The target was a surface-adhesin protein E-like domain-containing protein from Pseudomonadota.

Target sequence: MKKLLLTALLCFSINGFAFNWVKVSKNSMGNSYVDVDSIKKRDGLIYCQVLIDNLKSIAGASYSSIGKWKVDCSNEKVVWLSLSSYSKSMGEGKITSATYHSSNLVGLTPNKILYPTLNSPYYNLMKFACDNAK

Starting nanobody, numbered sequentially: QVQLQESGGGLVQAGGSLRLSCAASGTLYRFNVMGWYRQAPGKEREFVAAIWPDGSTNYADSVKGRFTISRDNAKNTVYLQMNSLKPEDTAVYYCAVIELAGSDSFNYFYWGQGTQVTVSS

Backbone model:
Amino acid sequence: MKKLLLTALLCFSINGFAFNWVKVSKNSMGNSYVDVDSIKKRDGLIYCQVLIDNLKSIAGASYSSIGKWKVDCSNEKVVWLSLSSYSKSMGEGKITSATYHSSNLVGLTPNKILYPTLNSPYYNLMKFACDNAK
Amino acid sequence: QVQLQESGGGLVQAGGSLRLSCAASGTLYRFNVMGWYRQAPGKEREFVAAIWPDGSTNYADSVKGRFTISRDNAKNTVYLQMNSLKPEDTAVYYCAVIELAGSDSFNYFYWGQGTQVTVSS
Repeated sequence: MKKLLLTALLCFSINGFAFNWVKVSKNSMGNSYVDVDSIKKRDGLIYCQVLIDNLKSIAGASYSSIGKWKVDCSNEKVVWLSLSSYSKSMGEGKITSATYHSSNLVGLTPNKILYPTLNSPYYNLMKFACDNAK
Repeated sequence: QVQLQESGGGLVQAGGSLRLSCAASGTLYRFNVMGWYRQAPGKEREFVAAIWPDGSTNYADSVKGRFTISRDNAKNTVYLQMNSLKPEDTAVYYCAVIELAGSDSFNYFYWGQGTQVTVSS
């Protein structure tokens, strides 16, 4: 169990865990964040968690979503490893849906692999993760 | 791009049933939510039912127990079985696809043109 040092702006604890969400991007539907403490470099790739926090519920149930990313910073390529939706803001409440990708390999199917367009919300999330990897 | 074709609307007496269908064409994304919204004259468009990629569903309280959403992934089609219809269910029903995790951004909505459902008393 790792104890995360908290920022005053965004900190919650679930069973002794805390996230460190930093707001990075937005669109008309909500805000998106990176958990800066989740950013890990492994085998030349960046792994992190992203949060989508909705201004209104999606389909009457989902107020936020947390996804896991694998990022190839050199090729500006993102792979969604999973996406879970939550009944409350900021990843709180019950999971209302969860979809997992069983493989960590880049390029498995076209709809799992992103090449975000410059200045898009996902480009900004990717750039932030790449710039803050150690 | 996703394009949506709706069918199955019409006139039905209270207590009757209708089945709406919506075929989605174009790129199928792993994280698409498919669903139904409706808009009665003079009212805001409101949520009716949705189905997530993992098969999870959600319903508006006003339709729970009467409406059932399902999808056929092979045909990329979503269905809404509407039973025990009431005059207050009268509305234009819109198929929706919600791209939770699209190419560049999140929670992007694609809408059909709508199909009229009229429930007479």

All structures and binding effects described here came from a prediction model, not from laboratory measurements.

## Trial 1: Ser105→Ala + Asn107→Phe

Both substitutions fell in the nanobody's CDR3. Ser105 hydrogen-bonded to the target's Asn27 and lay against its Pro121, while Asn107 hydrogen-bonded to target Asn54 and touched Met29 and Ile58. The variant was predicted to bind far worse than the starting design, which remained the incumbent. The model could not place it reliably. Neither new side chain can hydrogen-bond, so losing either polar contact may have mattered.

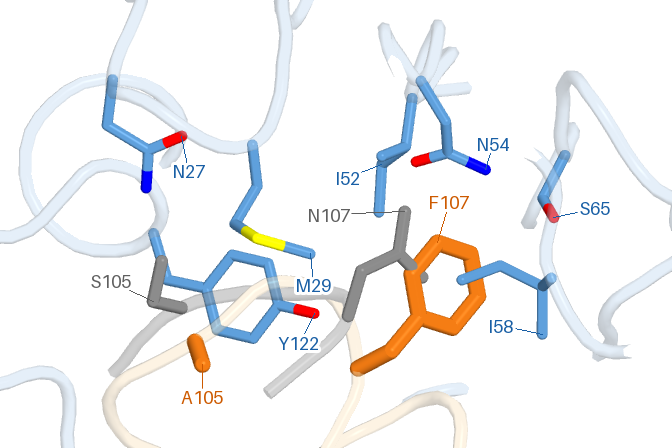
Asn107→Phe and Ser105→Ala near target Asn27, Asn54 and Ile58, with old side chains gray, new ones orange and target residues blue. In every panel, a dashed line is a polar contact in that particular model; the text counts only contacts that most of the models share.

## Trial 2: Arg30→Gly + Asn107→Asp

Arg30, in CDR1, had no consistent partner on the target, whereas Asn107 was bonded to the target's Asn54. This pair underperformed badly in silico, leaving no trustworthy pose. Aspartate resembles asparagine in shape, but it cannot donate a hydrogen bond and would bring a charge beside the target's nonpolar Met29 and Ile58. Glycine might also have loosened CDR1.

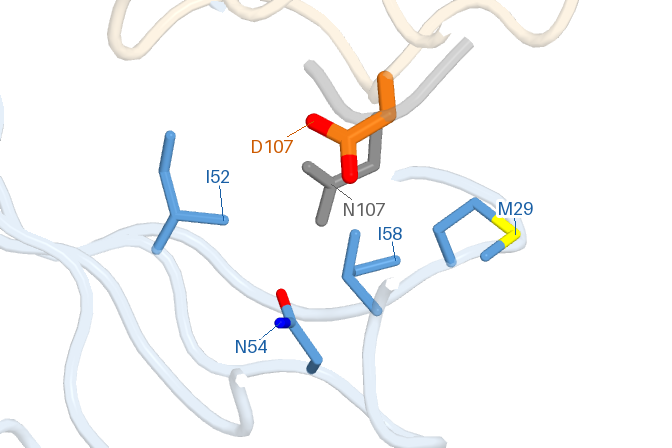
Asn107→Asp laid onto the earlier design's pose, beside target Met29, Ile52, Asn54 and Ile58.

## Trial 3: Asn58→Arg + Ile98→Val

The binder's Asn58, in CDR2, hydrogen-bonded to the backbone of target Ala59 and Gly60, and Ile98, in CDR3, rested on target Ile58. By the model, the variant was much less likely to bind. Its position was uncertain, but arginine may have been too long to reproduce those close backbone bonds, and valine may have trimmed a useful hydrophobic contact.

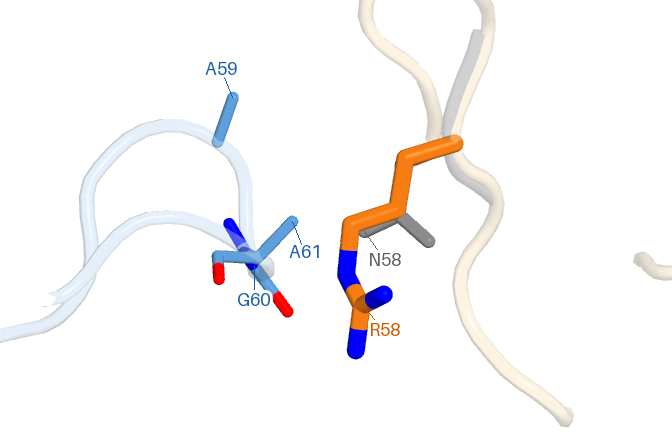
Asn58→Arg laid onto the earlier design's pose, next to target Ala59, Gly60 and Ala61.

## Trial 4: Ser56→Ile + Ala101→Thr

Ser56, in CDR2, only grazed the target's Thr96 and Ser97, and Ala101, in CDR3, sat against its Trp80. The variant outperformed the starting design in silico and became the incumbent.

Ile56 merely brushed target Thr96, and Thr101 stayed on Trp80, perhaps filling the space there more fully. The clearer gains were in CDR1, where Tyr29 now met target Thr109 and Lys112, and Arg30 met target His101. The binder may have settled differently, but neither substitution could be credited alone.

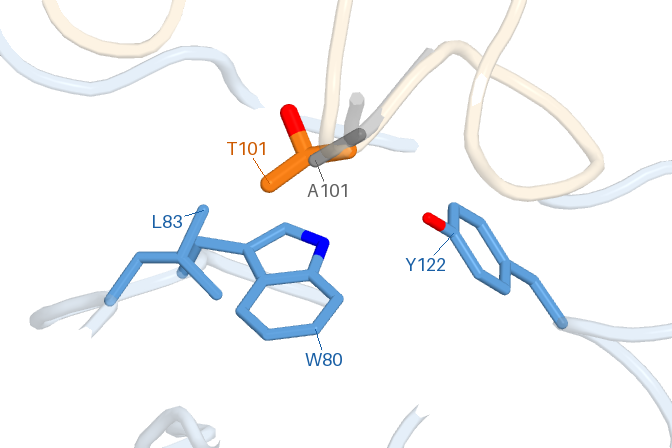
Ala101→Thr with target Trp80, Leu83 and Tyr122.

## Trial 5: Tyr29→Ser + Ser103→Gly

Tyr29 lay across the target's Thr109 and Lys112, and CDR3's Ser103 hydrogen-bonded to the same lysine. Predicted binding was worse than the incumbent's. Ser29 hardly reached target Thr109, Gly103 only skimmed target Leu114 and Tyr122, and the binder's Asn107 lost target Met29. Removing both a ring and a hydroxyl around Lys112 probably cost more than a new backbone bond from Asp104 to target Ser120 returned.

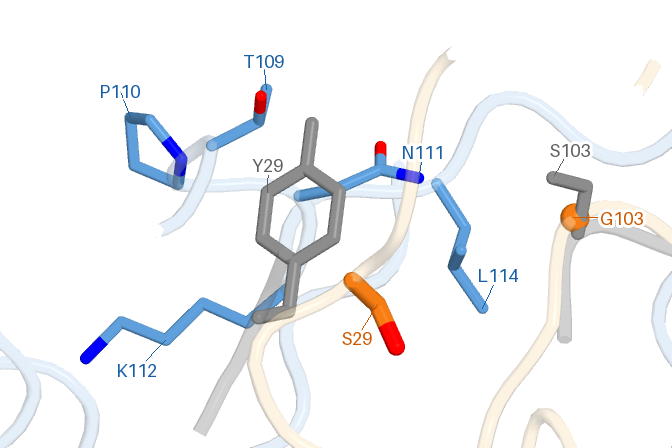
Tyr29→Ser and Ser103→Gly beside target Thr109, Lys112 and Leu114.

## Trial 6: Trp52→Thr + Phe106→Thr

CDR2's Trp52 leaned on target Ala59 and Ser97. CDR3's Phe106 nestled among target Asn27, Met29, Gly30, Asn31, Ser32, Ile52 and Tyr122. With both replaced, the design was predicted to bind far worse, and no dependable pose emerged. Threonine cannot cover the area of an aromatic ring, so the pair likely removed much of the packing surface.

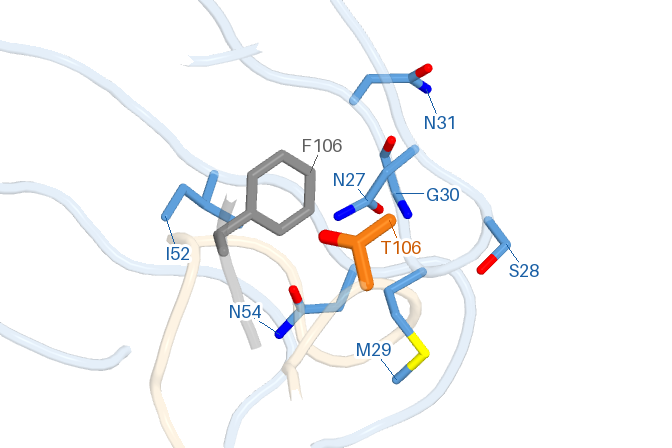
Phe106→Thr laid onto the earlier design's pose, among target Asn27, Met29, Gly30, Asn31 and Ile52.

## Trial 7: Phe31→Tyr + Trp52→Glu

Phe31, in CDR1, touched the target's Trp80, Ser82, Leu83 and Thr99, while Trp52 covered its Ala59 and Ser97. The model judged this variant far less likely to bind than the incumbent.

The pose shifted. Tyr31 kept only a faint contact with target Thr99, Glu52 moved to target Thr96, and Tyr29 came away from target Thr109 and Lys112. The added hydroxyl may have fitted poorly in a largely nonpolar site, or a charged glutamate may have been a poor stand-in for the tryptophan ring.

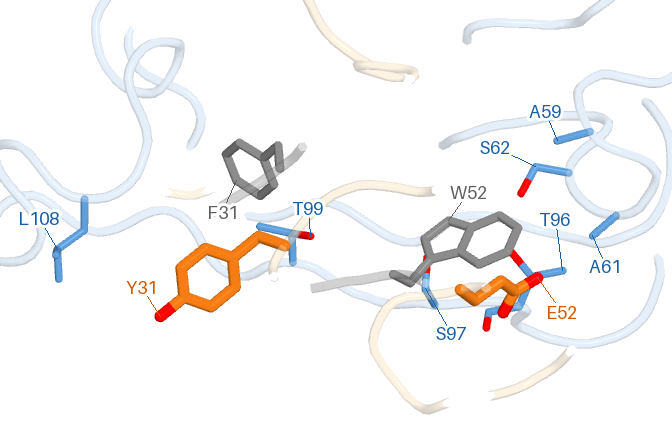
Trp52→Glu and Phe31→Tyr near target Ala59, Thr96, Ser97 and Thr99.

## Trial 8: Ser105→Val + Asn107→Ser

Ser105 and Asn107 supplied hydrogen bonds to the target's Asn27 and Asn54, respectively. The variant underperformed the incumbent by a wide margin in silico and could not be positioned with confidence. Valine lacks the hydroxyl at 105, and serine at 107, although polar, may have been too short to do asparagine's job.

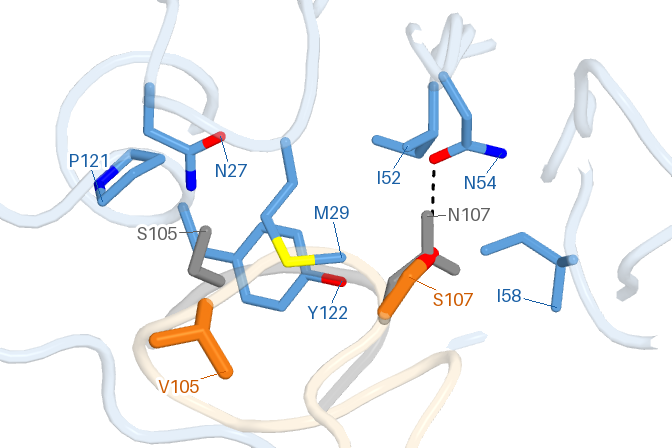
Asn107→Ser and Ser105→Val near target Asn27, Asn54, Ile58 and Pro121.

## Trial 9: Asn58→Val + Gly102→Asp

Asn58 held the backbone of target Ala59 and Gly60, while CDR3's Gly102 lightly touched target Lys112, Leu114 and Tyr122. Binding was predicted to be much worse, with no reliable pose to inspect. Valine cannot make the amide's hydrogen bonds, which, together with the arginine trial, suggested a need for a compact polar group at 58. Aspartate could also have restricted a loop shape that glycine allowed.

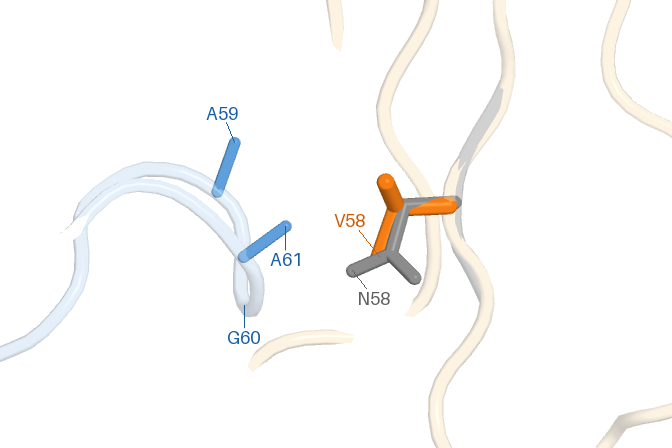
Asn58→Val laid onto the earlier design's pose, beside target Ala59, Gly60 and Ala61.

## Trial 10: Ile56→Arg + Asp104→Glu

Ile56 scarcely touched target Thr96. Asp104, in CDR3, hydrogen-bonded to the side chain and backbone of target Thr117, packed against Thr117 and Ser120, and made a backbone bond with Tyr122. The pair left the design less likely to bind, by the model.

Arg56 bonded to the target's Thr96 backbone and touched Ser97. Glu104 kept the Thr117 bonds but lost the packing and the link to Tyr122, although Gly102 gained one. Arg30 also lost target Tyr100 and His101. Glutamate's extra carbon may have spoiled a close fit, though the arginine could have contributed.

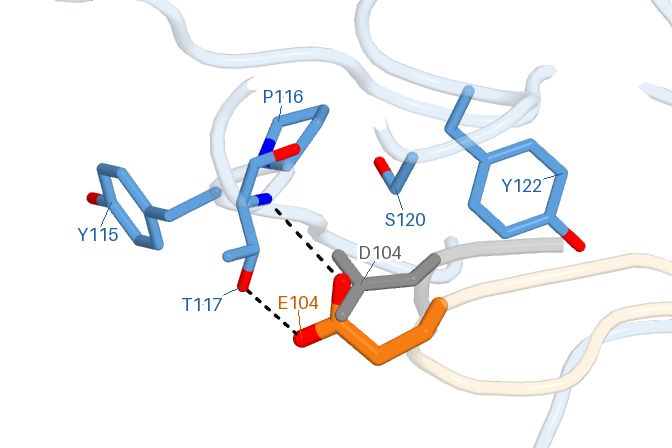
Asp104→Glu with target Thr117, Ser120 and Tyr122.

## Trial 11: Thr101→Ala + Phe109→Asp

Thr101 rested on target Trp80, and CDR3's Phe109 on target Met29 and Ile58. This variant underperformed the incumbent in silico. Ala101 still touched Trp80, but Asp109 found no lasting partner, and the nearby Asn107 also lost target Met29 and Ile58. A carboxylate probably suited that hydrophobic patch poorly, while the return to alanine may have undone part of the earlier gain.

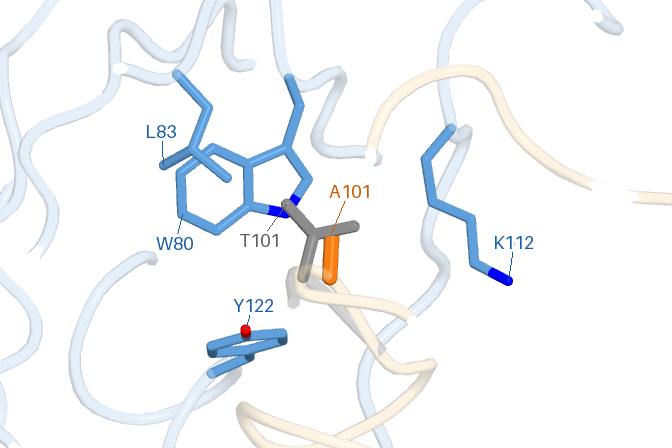
Thr101→Ala with target Trp80, Leu83, Lys112 and Tyr122.

## Trial 12: Arg30→Asn + Ile56→Asn

In the incumbent, Arg30 hydrogen-bonded to target Asn111 and the backbones of Tyr100 and His101, touched His101 and Leu108, and paired its backbone with Thr109. Ile56 made only glancing contact with target Thr96. The variant was predicted to bind better and took over as incumbent.

Asn30 gave up arginine's side-chain bonds but kept the Thr109 pairing and lay against target Leu108 and Pro110. Asn56 bonded to the target's Thr96 backbone. Arg56 had made that bond in a losing variant, so the bond alone did not guarantee a gain. Compact, neutral amides may have fitted these sites more easily, though their separate effects were unknown.

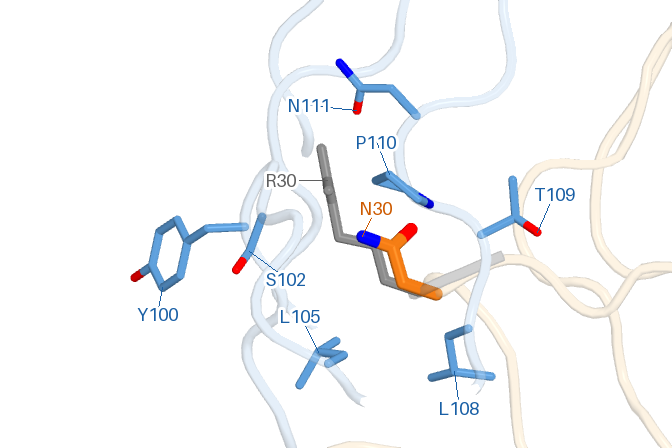
Arg30→Asn near target Tyr100, Leu108, Thr109, Pro110 and Asn111.

## Trial 13: Asn32→Tyr + Asn107→Phe

CDR1's Asn32 just brushed target Leu108, while Asn107 bonded to target Asn54 and touched Met29 and Ile58. The model made this variant far less likely to bind. Tyr32 had no steady contact, and Phe107 kept the packing without the hydrogen bond. The binder's Leu28 also lost target Leu108, and Asp104 lost its packing on target Thr117. As in the first trial, a ring appeared not to replace the amide, though Tyr32 may have disturbed CDR1 too.

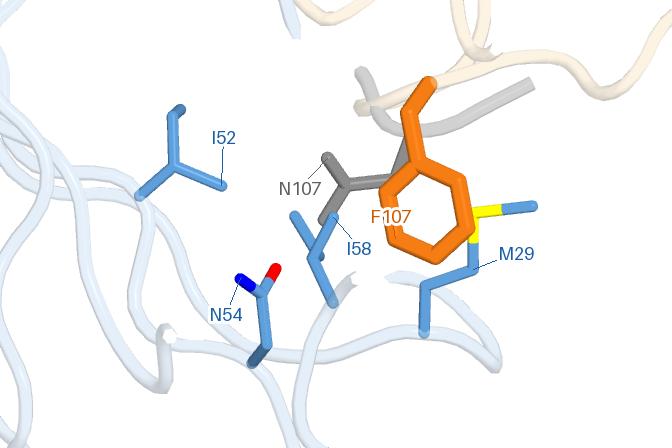
Asn107→Phe among target Met29, Ile52, Asn54 and Ile58.

## Trial 14: Thr101→Met + Asn107→Thr

Thr101 touched target Trp80 and bonded through its backbone to target Tyr122, while Asn107 linked target Met29, Asn54 and Ile58. The pair was predicted to bind worse than the incumbent.

Met101 reached the target's Leu83 and Lys112 as well as Trp80, but lost the Tyr122 bond. Thr107 preserved the Asn54 bond yet lost Ile58. Meanwhile, the binder's Leu28, Tyr29 and Asn30 lost contacts with target Thr109. The longer methionine may have displaced CDR1, and threonine seemed only a partial mimic of asparagine.

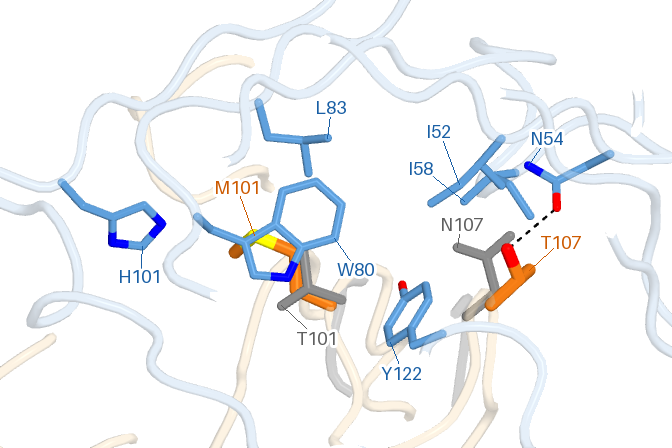
Asn107→Thr and Thr101→Met near target Asn54, Ile58, Trp80 and Leu83.

## Trial 15: Thr101→Tyr + Ser105→Ile

Thr101 lay on target Trp80, and Ser105 engaged target Asn27, Pro121 and Tyr122. In silico, the variant underperformed the incumbent. Tyr101 packed widely, on target Ile52, Ser65, Trp80 and Leu83, and hydrogen-bonded to Asn54 and Ser65. Ile105, however, only grazed target Asn27 and Met29, and Ser103 lost its bond to target Lys112. Whatever tyrosine offered apparently did not offset the losses along CDR3.

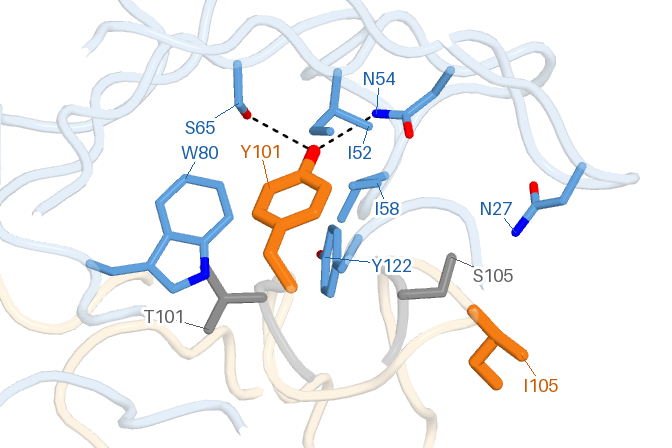
Thr101→Tyr and Ser105→Ile near target Asn27, Asn54, Ser65 and Trp80.

## Trial 16: Thr27→Asn + Ser105→Trp

The binder's Thr27, in CDR1, touched target Thr109, and Ser105 hydrogen-bonded to target Asn27 and Tyr122. Predicted binding was far worse. The new asparagine held no steady contact, and Leu28 and Tyr29 also left target Thr109. Trp105 packed against target Asn27 and Pro121 but made neither of serine's bonds. Every replacement at 105 lacked a hydroxyl and appeared in a losing variant, hinting that this group mattered, although none was tested alone.

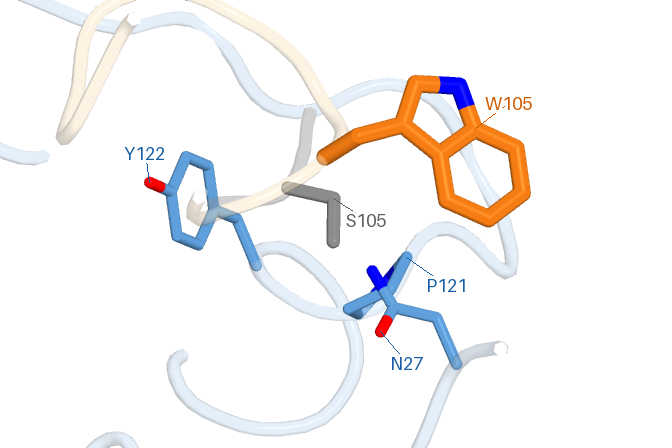
Ser105→Trp beside target Asn27, Pro121 and Tyr122.

## What the predictions favor

The best design came from trial 12 and carried Arg30→Asn + Ser56→Asn + Ala101→Thr relative to the start. It was predicted to bind far better than the starting nanobody, with a moderately confident interface.

Final sequence: QVQLQESGGGLVQAGGSLRLSCAASGTLYNFNVMGWYRQAPGKEREFVAAIWPDGNTNYADSVKGRFTISRDNAKNTVYLQMNSLKPEDTAVYYCAVIELTGSDSFNYFYWGQGTQVTVSS

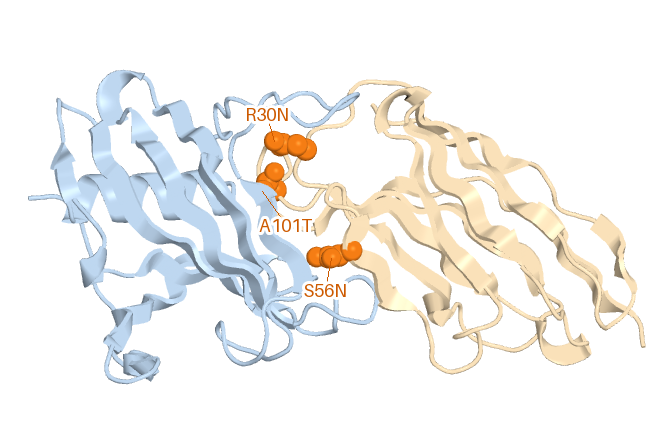
The final complex, with the target pale blue, the binder pale orange and side chains that differ from the start as orange spheres.

Because substitutions always came in pairs, the preferences at single positions remain inferences. The predictions favor aromatic binder residues for packing: Phe106 among target residues 27–32, Ile52 and Tyr122; Phe109 on target Met29 and Ile58; Trp52 on target Ala59 and Ser97; Phe31 by target Trp80 and Leu83; and Tyr29 on target Thr109 and Lys112.

Around these, they favor short polar side chains. In CDR3, that means Ser103 for target Lys112, Asp104 for target Thr117, Ser105 for target Asn27 and Asn107 for target Asn54, with a modest threonine at 101 against target Trp80. In CDR2, Asn56 and Asn58 meet exposed target backbone, while in CDR1, Leu28 and Asn30 pair their backbones with target Thr109.

The model argues against shrinking the aromatic residues or swapping them for acids, lengthening Asn58 or Asp104, and putting hydrophobic side chains at 58, 105 or 107. Extra contacts at one position were not enough when the variant lost its hold elsewhere.